# Nanobody mutations against the eIF4G MI domain

The target was the MI domain of *Arabidopsis thaliana* eukaryotic translation initiation factor 4G.

Target sequence: QLENLSLSAIKEYYSARDENEIGMCMKDMNSPAYHPTMISLWVTDSFERKDKERDLLAKLLVNLVKSADNALNEVQLVKGFESVLKTLEDAVNDAPKAAEFLGRIFGKSVTEKVVTLTEIGRLIQ

Starting nanobody, numbered sequentially like the target: QLQLVESGGGLVQAGGSMRLSCAASRNIIDYNVGWHRQAPGKQRELVAKIGIAVIVYADSVKGRFTISRDNTKNTVYLQMNSLKVEDTAVYYCAAADEDNIWSYWGQGTQVTVSS

This is the structural model for those sequences.
Amino acid sequence: QLENLSLSAIKEYYSARDENEIGMCMKDMNSPAYHPTMISLWVTDSFERKDKERDLLAKLLVNLVKSADNALNEVQLVKGFESVLKTLEDAVNDAPKAAEFLGRIFGKSVTEKVVTLTEIGRLIQ
Amino acid sequence: QLQLVESGGGLVQAGGSMRLSCAASRNIIDYNVGWHRQAPGKQRELVAKIGIAVIVYADSVKGRFTISRDNTKNTVYLQMNSLKVEDTAVYYCAAADEDNIWSYWGQGTQVTVSS
């Protein structure tokens, strides 16, 4: 199932830190329409992790959008962020700093120019 | 339906320059647009991509090729400098759909770099 594959992939990434393996996993899943959901699963999972894993995830998302393999684009990234926002109130119940953590991921994405400030502004209104 | 038409290809000597154009049938400001190439006997590969916020290049062309767009003309360009024989290929303009699949393709334009 795509959900289990997505969560297993990011868990392995936190240990092995191999971006090429993430790209290969995405190709093997062969489900580009699932990529926004995969992103939302990764981001939500990160709320319960340590700062190091959240930093690794933010950088991974940036690198996937910037990859010449065209693994991910900014439209899919924004859709994933939108999906996280829809469930953020529930996430705060389990992880009180979830909104702060999400804001840091948004900030990194804007700073690295994989999304625009305008796009993020539209999502949080 | 989005249509893409490439122009600007031809024959050029190694070390030379060439500019390719990709004219779109409608506004492409929200599309990821990419130049791809396919050399004889090789797989088609992404050479450069331009999105709303992001520009990406293949390692083999970094520093030599520049992708740009003119939204007032619905056109994407590929400036190719310091051309090498191994840049010889058919170059295709493509646009990605909402699932990041290259679903809209031009007919291709031949670029031949002679030594």

Nothing was measured: all structures and effects on binding were computed.

## A53S + V54T + V56I

In the binder's CDR2 loop, A53 touched target V115 and hydrogen-bonded through its backbone to target E74. V54 lay against target V65 and V114, and V56 against target K66 and A68. Predicted affinity decreased sharply from the starting design. No reliable binding mode emerged to explain why such conservative mutations cost so much.

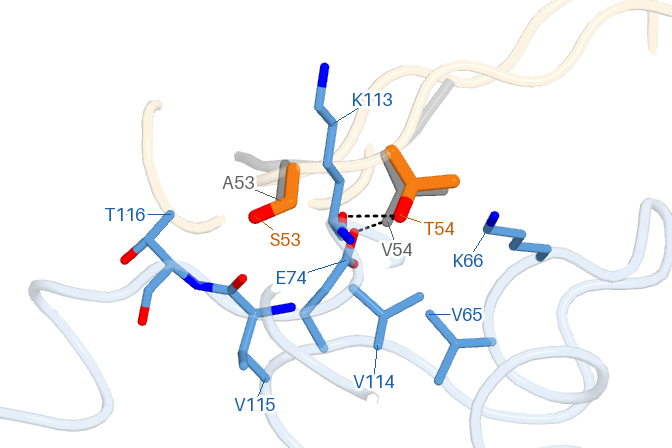
A53S and V54T by target V65, E74 and V115, with old side chains gray, new ones orange and target residues blue. Here and below, any dashes link polar atoms that lie close in one sampled model; only those that persist from model to model count as bonds in the text.

## A53D + V54T

Polar residues replaced A53 and V54, both neighbors of target valines. Predicted binding was essentially unchanged, and the starting design remained the running best. T54 hydrogen-bonded to target E74 and the K113 backbone, perhaps offsetting repulsion between D53 and target E74.

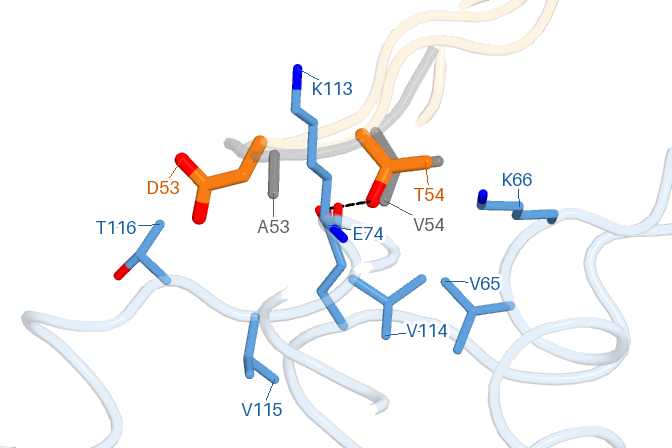
A53D and V54T by target E74, K113 and T116.

## W102D

Aspartate replaced the CDR3 tryptophan resting against target N70. The mutation was expected to hurt badly and left the binder's placement uncertain. A small, charged group probably could not replace the broad indole surface.

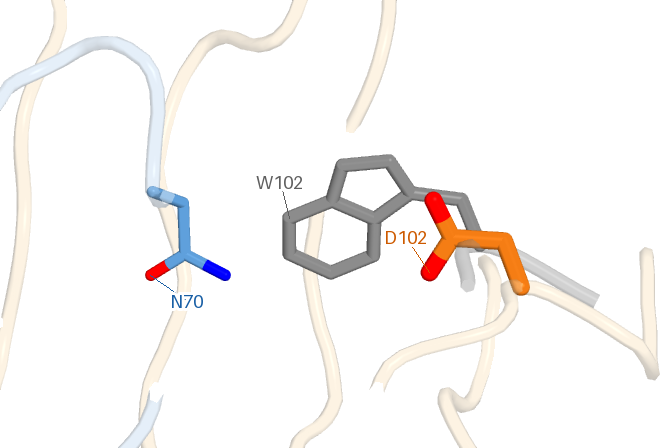
W102D by target N70.

## K49S + V56T + E98W

K49 in CDR2 had hydrogen-bonded to target N70, V56 had touched target K66 and A68, and E98 in CDR3 had grazed target Q76 and K79. This design was a far poorer predicted binder, without a dependable orientation. Losing lysine's reach may have contributed.

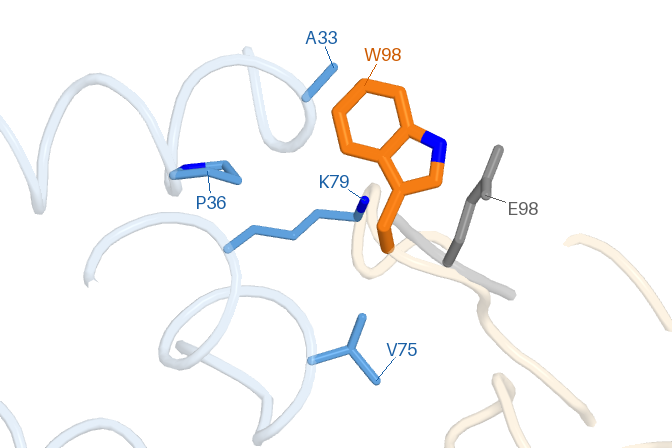
E98W by target A33, P36, V75 and K79.

## V56F + D97L + D99M

V56, beside target K66 and A68, became aromatic, while two CDR3 aspartates became hydrophobic. D97 had lacked a steady partner, and D99 had touched target A33. Predicted binding was greatly reduced, with no trustworthy complex. Crowding at position 56 was one possible cause.

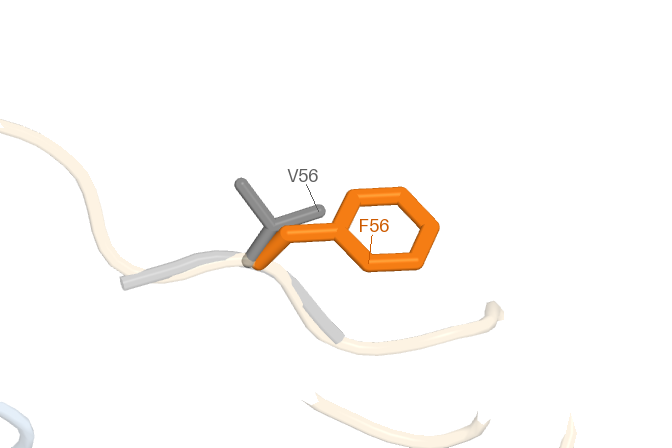
V56F, with the old binder overlaid on the new pose and no target residue within drawing range.

## V54D + V56Q + N100V

V54 had contacted target V65 and V114, V56 target K66 and A68, and N100 in CDR3 had hydrogen-bonded to target N70 and N73. A large decrease in predicted affinity followed. The interface became uncertain, perhaps because nonpolar contacts and hydrogen bonds were surrendered together.

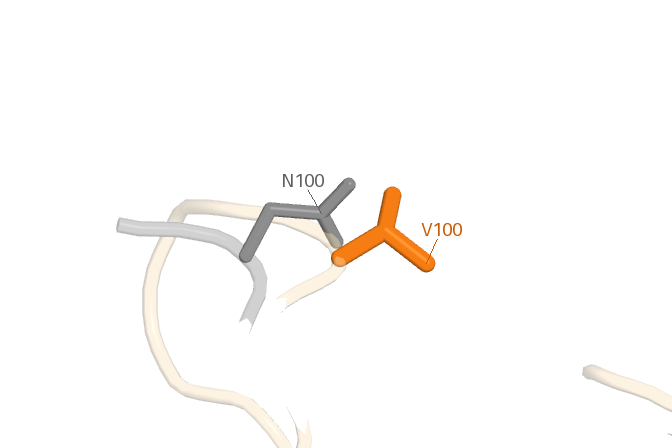
N100V, with the old binder overlaid on the new pose and no target residue within drawing range.

## N32K + Y57W

N32 in CDR1 had only brushed target N73 and E74, as Y57 in CDR2 had target A68. Predicted binding was much reduced, and the binder could not be placed reliably. Those slight contacts did not explain the loss.

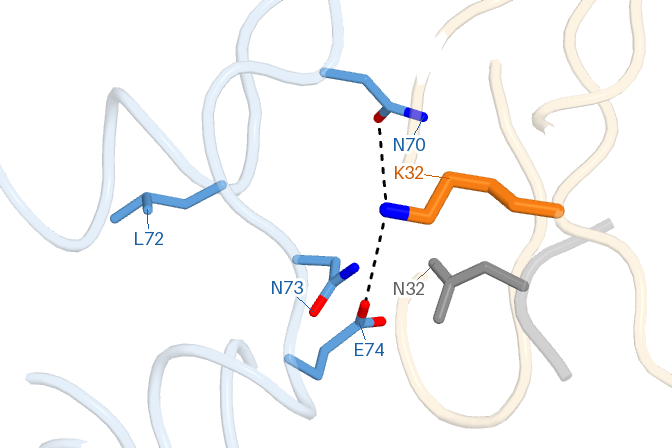
N32K by target N70, L72, N73 and E74.

## K49S + A53F + W102T

K49 and W102, both partners of target N70, were shortened, while A53, beside target E74 and V115, was enlarged. The result was a far poorer predicted binder with no settled position. Removing two partners of N70 was a plausible cause, inseparable from the added bulk.

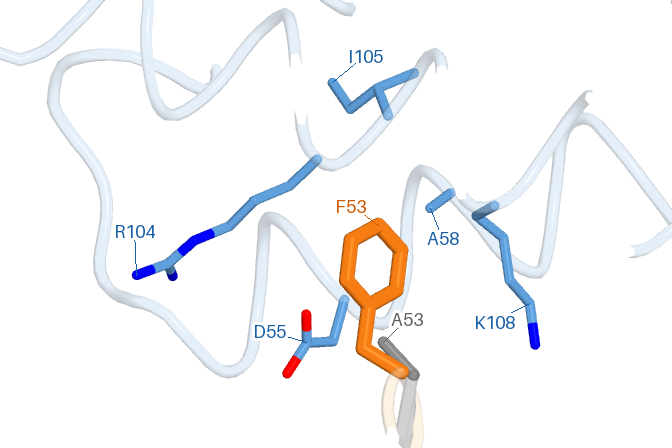
A53F by target D55, R104 and K108, with the old binder overlaid on the new pose.

## I52Y + V56D + A58L

In CDR2, the I52 backbone had bonded to target E74, while V56 and, faintly, A58 had touched target A68. Predicted affinity decreased steeply, leaving no clear interface. Burying a charge at position 56 may have been costly.

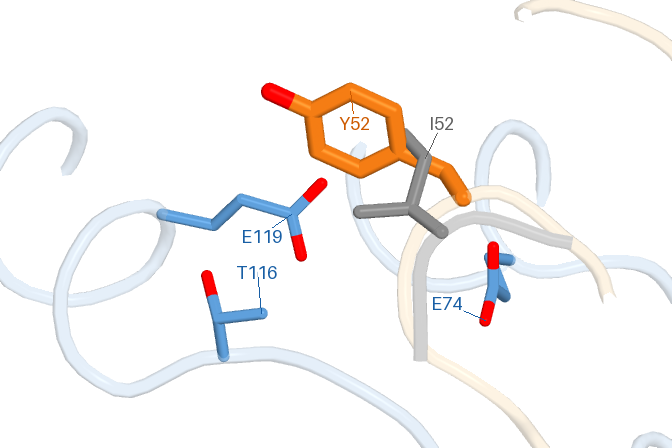
I52Y by target E74, T116 and E119.

## G51N + N100G

G51 in CDR2 had skimmed target E74, and N100 had bonded to target N70 and N73. The pair was expected to hurt severely. No dependable complex emerged, possibly because glycine removed side-chain hydrogen bonds and loosened CDR3.

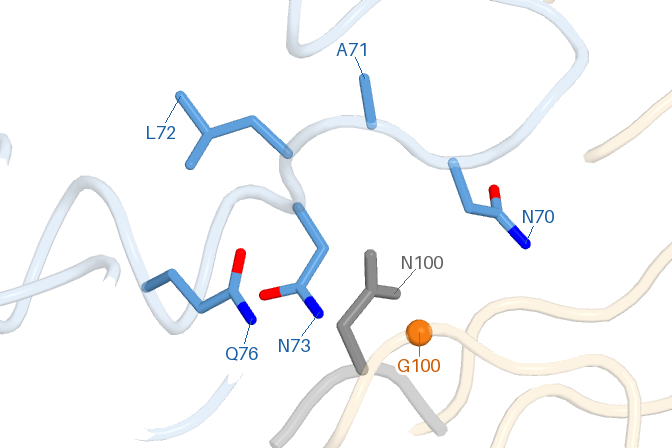
N100G by target N70, N73 and Q76.

## V54M + D99I + N100M

In the starting design, still the running best, V54 met target V65 and V114, D99 target A33, and N100 target N70 and N73. Predicted affinity increased greatly, and all three mutations were carried forward.

M54 lay against target E74 and bonded to it through its own backbone. I99 grazed target P32, and M100 spread across target H35, N70, A71, L72 and Q76. Binder N32 and K49 also gained hydrogen bonds, suggesting a broader adjustment in fit.

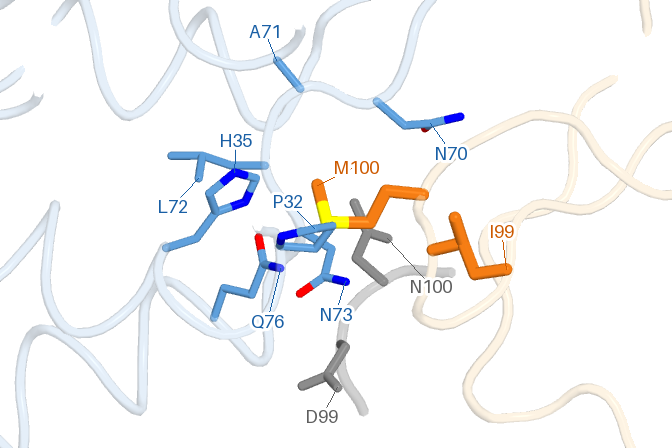
N100M and D99I by target P32, H35, N70 and Q76.

## M100N

Asparagine returned in place of the methionine spanning that patch around target N70. Predicted binding was improved, making this the running best. N100 hydrogen-bonded to target N73, Q76 and the N70 backbone, so its amide apparently suited these polar neighbors better than methionine did. The earlier gain therefore seemed to belong to V54M, D99I or both.

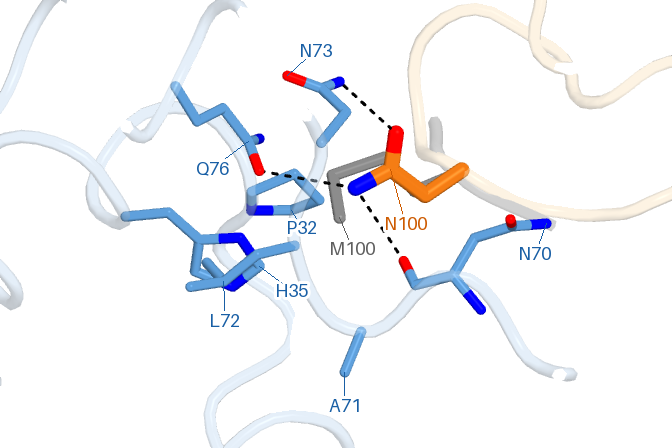
M100N by target N70, N73 and Q76.

## M54Y + W102K

M54 had contacted target E74 and shared a backbone hydrogen bond with target K113. W102 had covered target N70 and bonded to the target A68 backbone. This was a much poorer predicted binder, of uncertain orientation. The loss echoed W102D, although tyrosine could also have contributed.

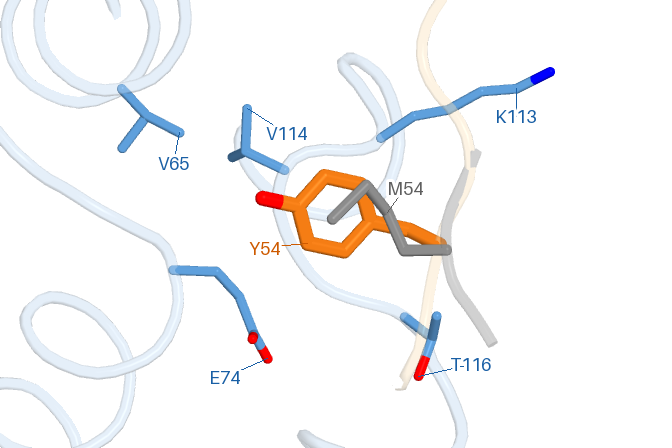
M54Y by target V65, E74 and K113, with the old binder overlaid on the new pose.

## A53Y

A53 had held target E74 through a backbone hydrogen bond. With tyrosine, predicted affinity decreased. Y53 kept that bond and reached target T116, but binder N100 no longer rested against target N73. The large ring may have shifted the fit.

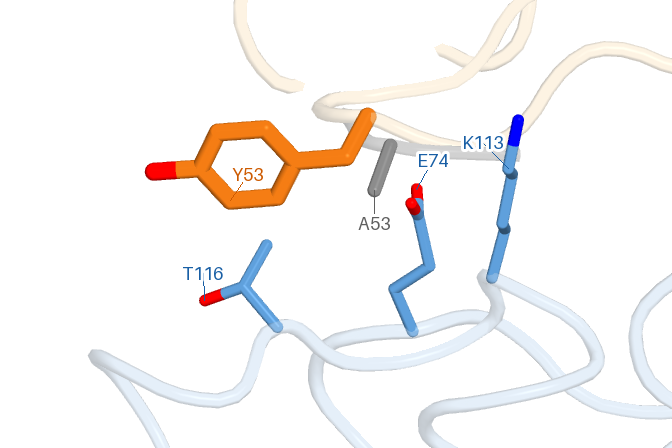
A53Y by target E74, K113 and T116.

## A53Q + N100L

A53 had bonded to target E74, and N100 to target N70, N73 and Q76. The pair was expected to help slightly, and the design became the running best. Q53 added hydrogen bonds to the target backbone at K113 and V115, while L100 nestled against target N70, L72, N73 and Q76. These contacts may have compensated for the lost asparagine bonds, but neither mutation was tested alone.

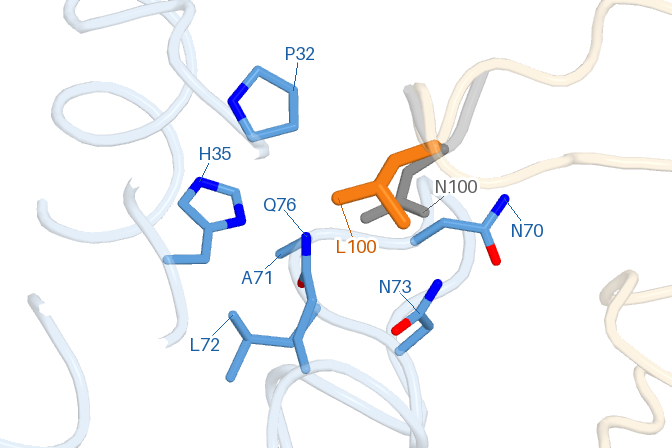
N100L by target N70, L72, N73 and Q76.

## G51Y + V56E + W102S

G51 had lightly touched target E74, V56 had leaned on target K66, and W102 had engaged target A68 and N70. Predicted binding was sharply reduced, with no credible placement. Losing the indole was a likely contributor.

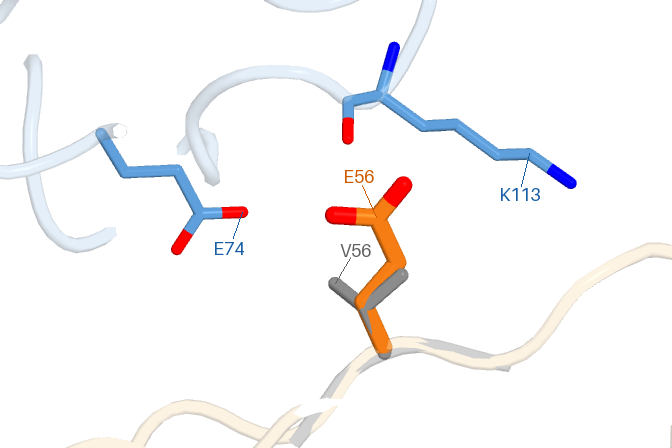
V56E by target E74 and K113, with the old binder overlaid on the new pose.

## Q53H

Q53 had bonded to target E74 and the target backbone at K113 and V115. Histidine left predicted binding about the same and was not kept. H53 retained contact with target E74 and T116 but lost the bonds to K113 and V115. Either those mattered little, or a new contact between binder M54 and target V114 compensated.

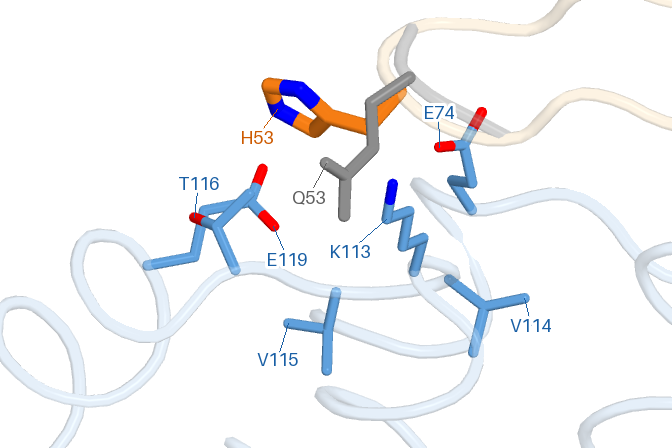
Q53H by target E74, K113, V115 and T116.

## A53Q + V54M + D99I + N100L

The best design overall carried these four mutations and was a far better predicted binder than the start, with a confidently modelled interface.

Final sequence: QLQLVESGGGLVQAGGSMRLSCAASRNIIDYNVGWHRQAPGKQRELVAKIGIQMIVYADSVKGRFTISRDNTKNTVYLQMNSLKVEDTAVYYCAAADEILIWSYWGQGTQVTVSS

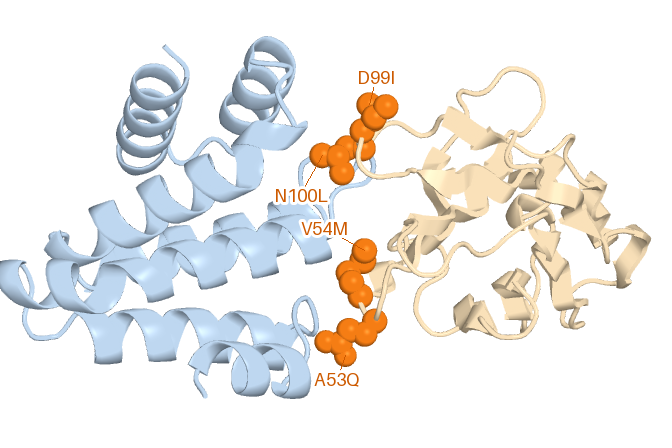
The final complex, with the target pale blue, the binder pale orange and mutated side chains as orange spheres.

The predictions favored a binder that surrounded target N70 with N32, K49, L100 and W102, and held target E74 with the backbone of residues 52 to 54. Tryptophan at 102 had the clearest support. Lysine at 49 and valine at 56 also seemed worth keeping, although they were only changed alongside other residues.

Methionine at 54 and isoleucine at 99 were favored as a pair. Position 100 accepted hydrogen-bonding asparagine or, alongside Q53, nonpolar leucine, while methionine trailed asparagine. Position 53 took glutamine or histidine about equally. The predictions argued against tyrosine at 53, small or charged residues at 102, and combinations that disturbed K49 or V56.